Designing a minibinder against General stress protein 16O

The surface that this binder covers on General stress protein 16O, from Planctomycetia, is built mostly of helices, with a few loops between them. It offers patches of leucine, isoleucine, valine and alanine, interspersed with charged side chains. The binder is a 73-residue miniprotein that meets this surface with two helices joined by a loop.

Target sequence: MSRQTAIAKLRAVLFQRRELIRSALRGDLHALRQLKNASGELADVALDSSDEEVSSQRAELESHELDAIDNALSRMNSGKFGNCEGCDKKIPLARLEILPFATLCIACQVKLENSGFADWTELTSSA

Starting binder: DEEEENKMYSENRKKFKNQFKKTRKQYLAFGKKNGISKKNMKKIIKIVYLIMTQEFIKKILKLEKEFVKKRQQ

This is the structural model for those sequences.
Amino acid sequence: MSRQTAIAKLRAVLFQRRELIRSALRGDLHALRQLKNASGELADVALDSSDEEVSSQRAELESHELDAIDNALSRMNSGKFGNCEGCDKKIPLARLEILPFATLCIACQVKLENSGFADWTELTSSA
Amino acid sequence: DEEEENKMYSENRKKFKNQFKKTRKQYLAFGKKNGISKKNMKKIIKIVYLIMTQEFIKKILKLEKEFVKKRQQ
């Protein structure tokens, strides 16, 4: 698979993920309430993630991820997607397949995080 | 080297896909036993996928730091 073809597939994945996050932000509480009413270990894990307090925190996380997805799509449109902003080298496809909104290669990303500037960390909402 | 980096990503991506397949099966089986519609279970599984993906990304960021640290030695 060519790099160009792989990037086109990642674009489709980003569109799909964006719609998934938008759906989650609209909050389908009916489905979650059905899970809550059907008590059990698996239901407890999902309910811990779906209560109103956790839903507010998730909405903030998802808003940041939407911004990152939009940035990645913009970079695809301008031809900058997949090139490291720090060193200009091509970011490996294997990294982009996991982190499609990555703007830095692994070395530059780690250097940025060690410097205390953490825009990438804001996207993942690491506590 | 780029080949080792790609191996780290591909192995962990495969592990995540397998973990999600297992989790999806567990949630679908739970929904069936408890009379939750297939449509509603799909919505719940989408939320579970988002949560699992966020945790997976956190794990990858940690592994990247370890990977870079080892190569500097």

Every structure and binding outcome here comes from prediction, and none from measurement. Each mutant is made from, and compared with, the best design so far, called the baseline. Substitutions are always in the binder.

Predicted binding by the L61Y mutant surpasses that of the starting design. The leucine, in the binder's second helix, only grazes target L99, whereas the longer tyrosine rests against target Q109. Its extra reach may explain the gain, although binder T53 also acquires a hydrogen bond to target R17. L61Y joins the baseline.

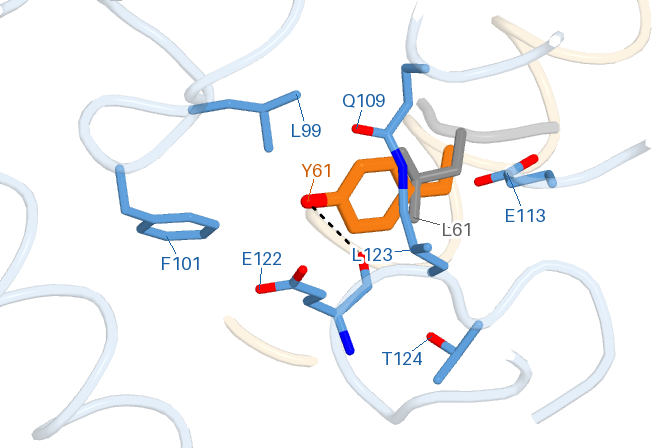
L61Y near target L99 and Q109, with the old side chain gray, the new one orange and target residues blue. Each close-up shows one of several predicted models, with close polar atoms joined by dashes; only those that persist from model to model count as bonds in the text.

In a word, the prediction for L50P is worse. Binder L50, in the second helix, lies against target L20, I21 and E62. Proline keeps only I21, and the hydrogen bond from binder T53 to target R17 disappears. Proline also tends to distort helices, which may add to the cost.

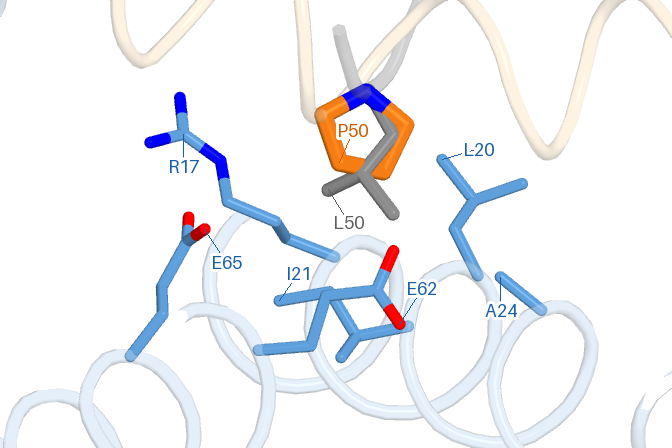
L50P beside target L20, I21 and E62.

L50M is likewise modelled as affinity-reducing. Methionine touches target I21 and A24 but gives up L20 and E62, and the bond to target R17 is lost again. Since methionine is both hydrophobic and comfortable in a helix, leucine's branched shape seems to matter here.

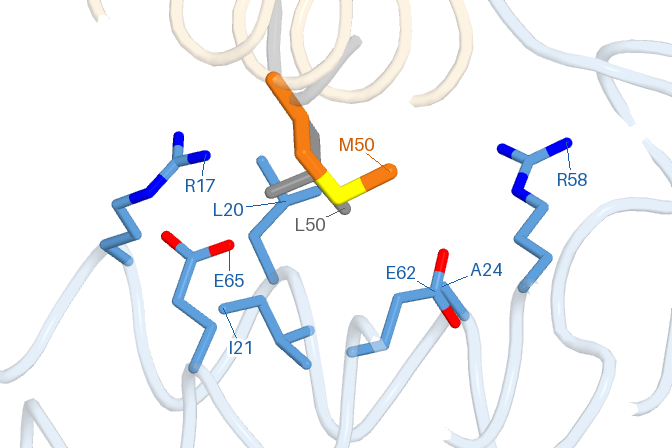
L50M with target L20, I21 and A24.

Computed binding by the L50E mutant trails that of the baseline. Glutamate loses the packing with target L20 and I21 and brings a negative charge close to target E62 and E65, where repulsion is likely. All three replacements lose both the L20 contact and the bond to target R17, suggesting a shared cause. The binder keeps L50.

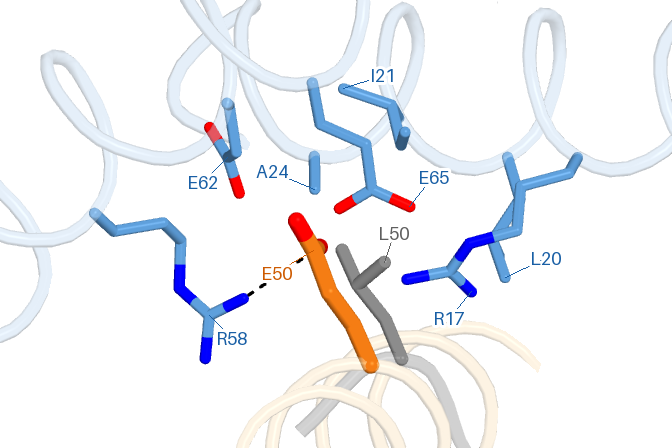
L50E near target E62 and E65.

The prediction for I51V is best summed up as neutral. Isoleucine, in the second helix, leans on target R58, while the shorter valine just brushes target V45, A46 and R58. That packing apparently contributes little, and the baseline is unchanged.

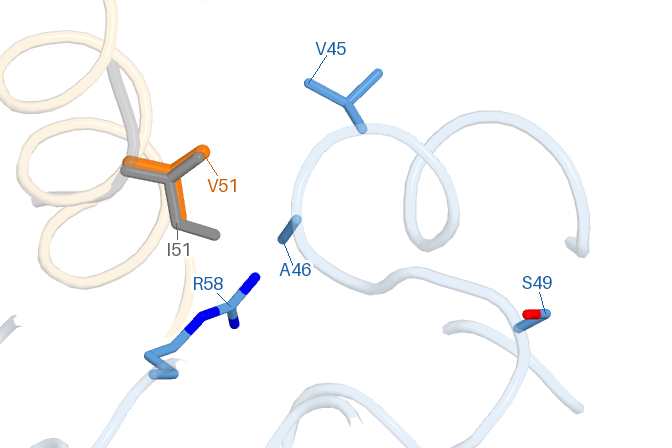
I51V with target V45, A46 and R58.

E5L+F56W+I60T is predicted to be strongly affinity-reducing. Each position keeps its target partners: I106 for position 5, I98 for 56, and I98 and L99 for 60. Elsewhere, binder R13 loses its packing against target E97 and I98, and binder F67 leaves target I106. A polar threonine or a bulky tryptophan may suit this hydrophobic patch poorly, but the effects cannot be separated.

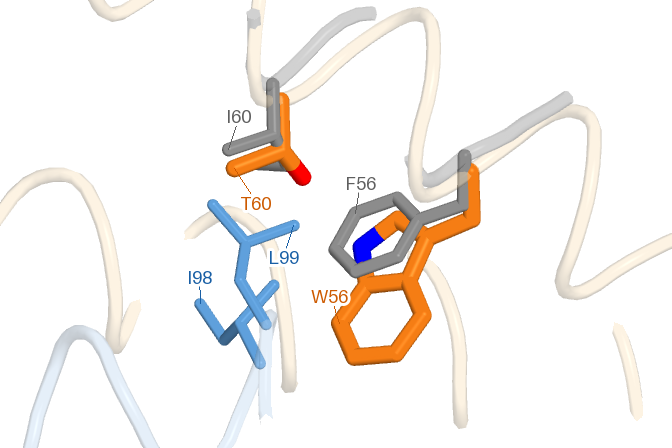
I60T and F56W beside target I98 and L99.

Modelled binding by R13K+Q54R+K58F resembles that of the baseline. Lysine 13, in the first helix, still touches target I98 and forms a salt bridge with E97. Position 54 trades a hydrogen bond to target E65 for salt bridges with E62 and E65, while position 58 has no lasting contact before or after. New charge pairs do not guarantee a net gain, and the set is dropped.

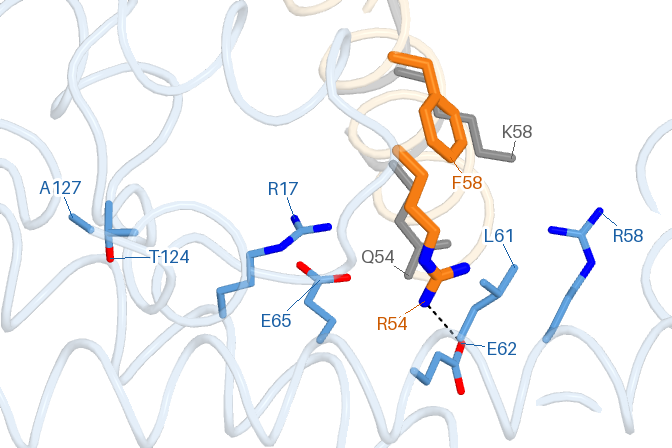
Q54R and K58F with target E62, E65 and T124.

For F30Y+I51R+K65R, the prediction in a word is better. Tyrosine 30, in the first helix, preserves the ring's contacts with target L35 and A38, adds L42, and hydrogen-bonds to the A38 backbone. Arginine 51 still lies against target R58, despite their like charges, and now touches target A46 and bonds to its backbone. Arginine 65 turns the lysine's glancing contacts into a salt bridge with target E113. Binder Y27 also gains packing and a backbone bond at target A46. The added polar contacts plausibly help, though no single substitution can take the credit. All three enter the baseline.

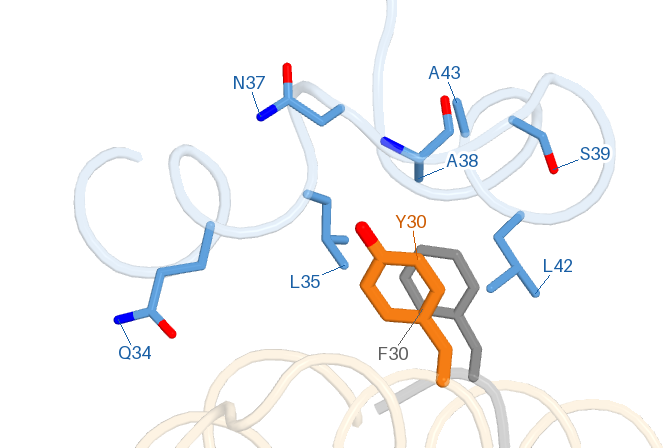
F30Y among target L35, A38 and L42.

Y27E+F56L+E64I is computed to reduce affinity sharply. Glutamate 27, in the first helix, still touches target L42 but loses the tyrosine's hydrogen bonds to the L42 and A46 backbone. Isoleucine 64 stays against target I106 but cannot make the glutamate's salt bridge with R95, and leucine 56 still meets target I98. The lost polar contacts are likely culprits, and a new salt bridge from binder R51 to target E62 does not rescue the mutant.

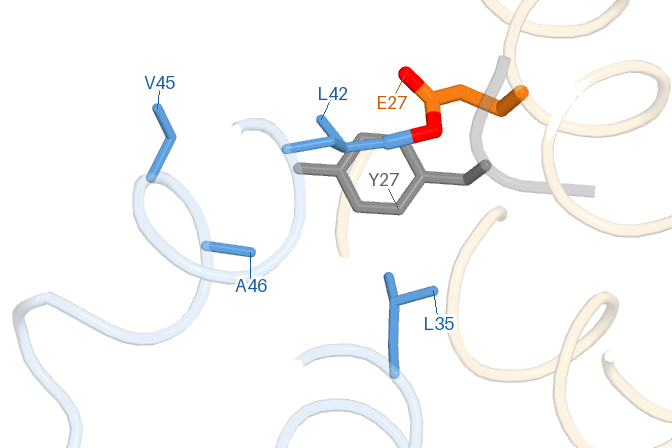
Y27E near target L42 and A46.

Predicted binding by E64Q falls short of the baseline. Glutamine, late in the second helix, keeps the contact with target I106 but replaces the salt bridge to target R95 with a hydrogen bond. Because the two side chains are nearly the same size, this comparison points to the value of the negative charge.

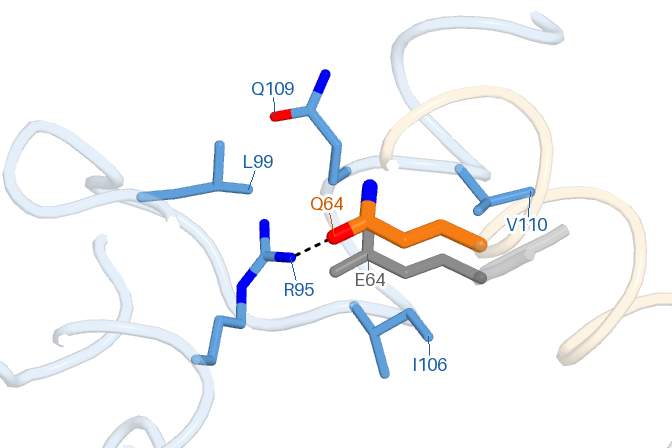
E64Q beside target R95 and I106.

R13K on its own comes out neutral in the prediction. Like arginine, lysine pairs with target E97 and touches I98, so either positive residue seems to serve. Elsewhere, binder Y27 and R51 lose their bonds to the target A46 backbone, while R51 gains one to target V45. The binder retains R13.

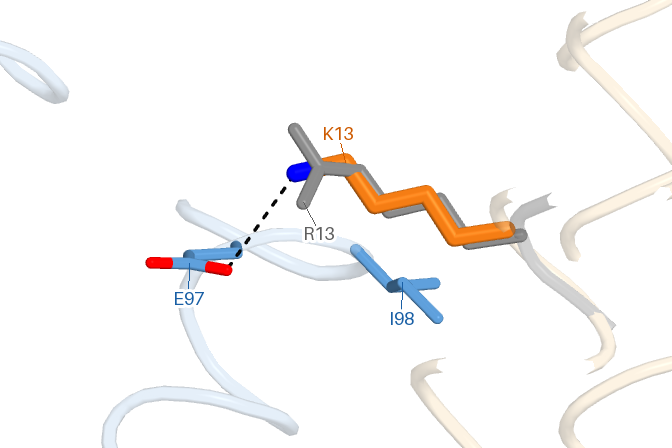
R13K with target E97 and I98.

E64R is modelled as strongly affinity-reducing. The glutamate pairs with target R95 and touches I106, but the mutant cannot be placed reliably, so its contacts are unknown. Repulsion from R95 is a reasonable inference, since it fits the series at binder position 64: negative is favored, neutral is worse and positive is far worse.

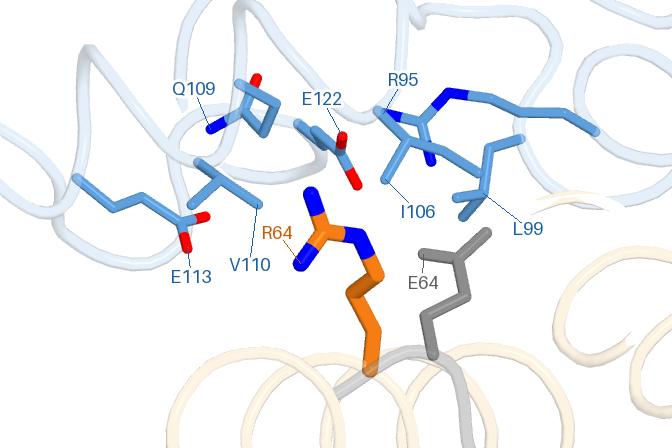
E64R with target R95 and I106.

Expected binding by R65I is about level with the baseline. The salt bridge to target E113 gives way to hydrophobic contact with target V110. The two may compensate, or the position may simply contribute little. Arginine stays.

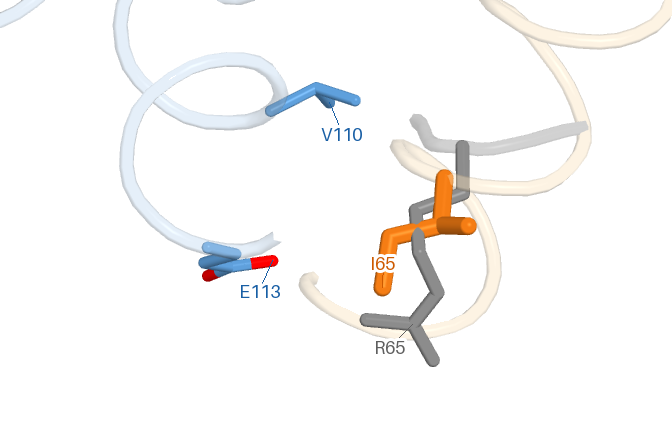
R65I near target V110 and E113.

The one-word prediction for Q54T is better. Glutamine, midway along the second helix, rests on target L61, whereas threonine only skims target R17 and L61. These local contacts do not explain the gain. Elsewhere, binder V48, K58 and Y61 pick up target V45, T124 and T121 respectively, so the smaller residue may let the helix settle more closely. Q54T is carried forward.

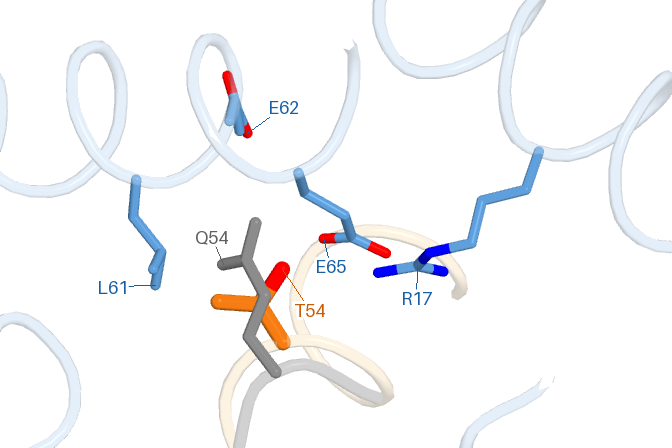
Q54T with target R17 and L61.

I57G is predicted to cause a large loss of affinity. Isoleucine, in the second helix, nestles against target L99 and F101, while glycine has no side chain and scarcely reaches L99. Binder V48 and Y61 also lose contact with target V45 and T124 respectively. Glycine probably leaves a hydrophobic gap and may loosen the helix as well.

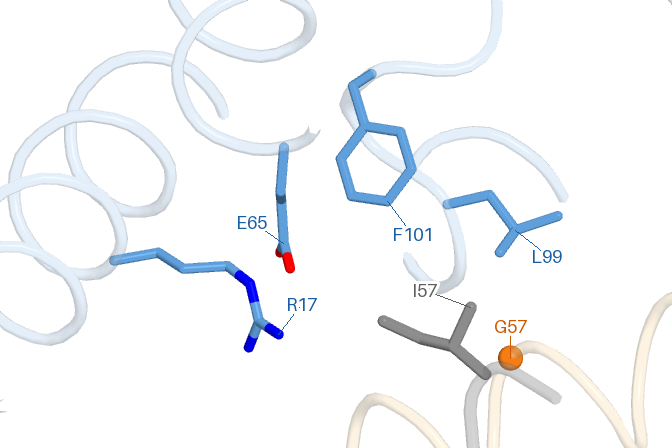
I57G beside target L99 and F101.

Computed binding by E5Y+T53W+T54W lags far behind the baseline. Position 5 remains on target I106. Tryptophan 53 exchanges the hydrogen bond to target R17 for contacts with V13, L14 and P100. Tryptophan 54, in place of the lightly touching threonine, presses against target R17, E65, I69 and F101 and bonds to E65. Meanwhile binder R13, K46 and I47 lose their packing with target I98, L20 and L29 respectively. Two adjacent bulky rings may gain local contacts at the expense of the wider fit, though neither is tested alone.

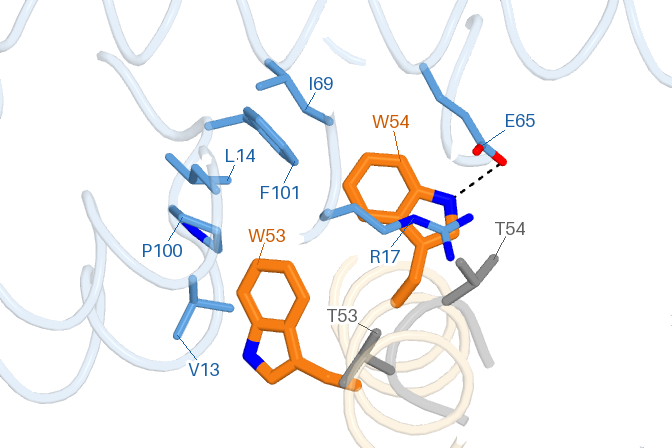
T53W and T54W among target V13, L14, R17, E65 and F101.

For K46E, the predicted verdict is neutral. Lysine and glutamate both lie against target L20 from the second helix, suggesting that the carbon portion of the side chain matters more than its charge. Binder K43 gains a hydrogen bond to target S23, while binder L50 loses target L20. The substitution is not kept.

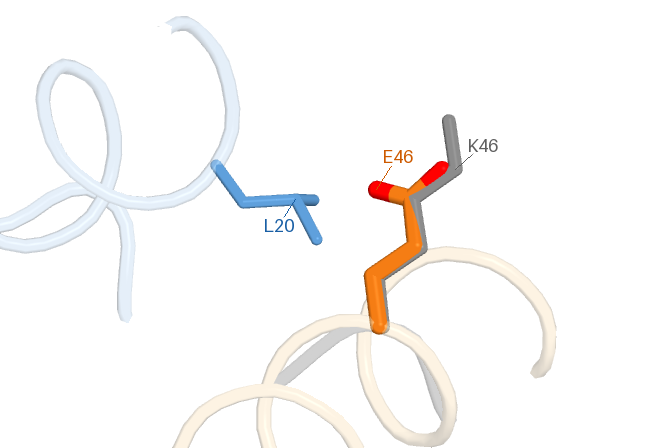
K46E beside target L20.

N40Q is also modelled as affinity-neutral. Asparagine, early in the second helix, sits against target Q34, and the longer glutamine makes only faint contact with target A31 and Q34. Binder Y27 loses some packing and its bond to the target L42 backbone, with no evident net cost. The baseline stands.

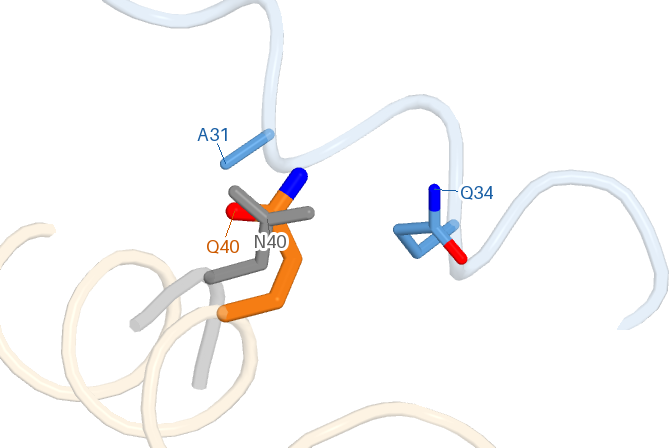
N40Q near target A31 and Q34.

Predicted binding by Y9N is weaker than that of the baseline. Tyrosine, in the first helix, spans target A94, R95 and I98 and hydrogen-bonds to R95. Asparagine keeps A94 and I98 but appears too short to engage R95. Some distant contacts also go, including that of binder Y61 with target T124, and the binder keeps Y9.

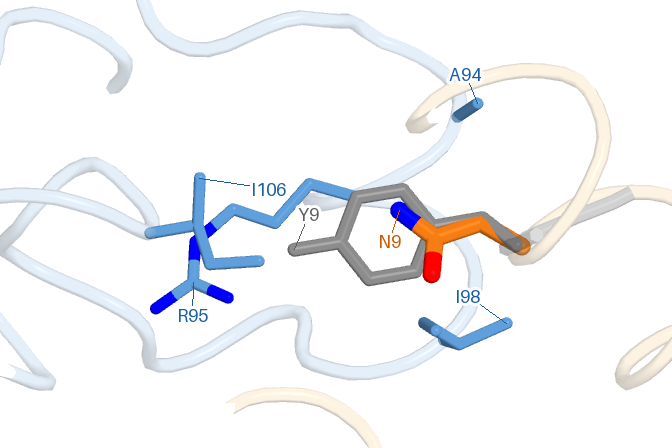
Y9N with target A94, R95 and I98.

The best design overall is F30Y+I51R+Q54T+L61Y+K65R. It is predicted to bind far better than the starting binder, and its interface is modelled with confidence.

Final binder: DEEEENKMYSENRKKFKNQFKKTRKQYLAYGKKNGISKKNMKKIIKIVYLRMTTEFIKKIYKLEREFVKKRQQ

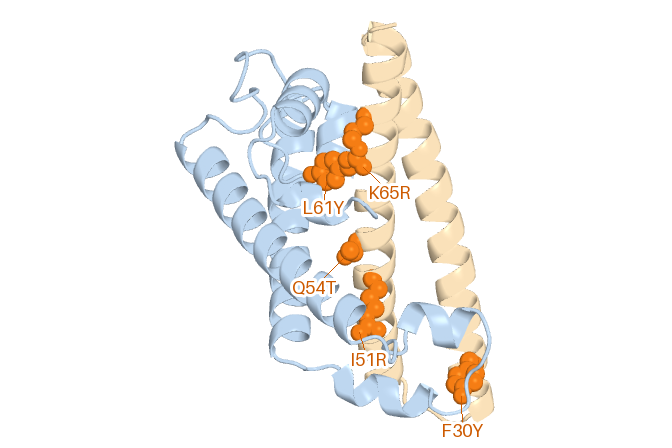
The final complex, with the target pale blue, the binder pale orange and the side chains that differ from the start as orange spheres.

Against this target, the predictions favor well-fitted hydrophobic side chains supported by particular polar contacts. The clearest preferences are for binder leucine 50 against target L20 and I21, isoleucine 57 against target L99 and F101, and tyrosine 61 reaching target Q109. Target R95 is best served by a negative charge at binder position 64 and a tyrosine at 9. At binder position 54, the compact threonine is preferred to glutamine.

Evidence from grouped substitutions is less certain. It favors binder tyrosines at 27 and 30 and arginine at 51, all bonding to the target backbone, along with binder F56 and I60 on the patch formed by target I98 and L99. Binder positions 13, 40, 46 and 65 tolerate the single replacements tried. The predictions argue against proline, methionine or glutamate at 50, glycine at 57, asparagine at 9, a neutral or positive residue at 64 and, more tentatively, paired bulky rings at 53 and 54.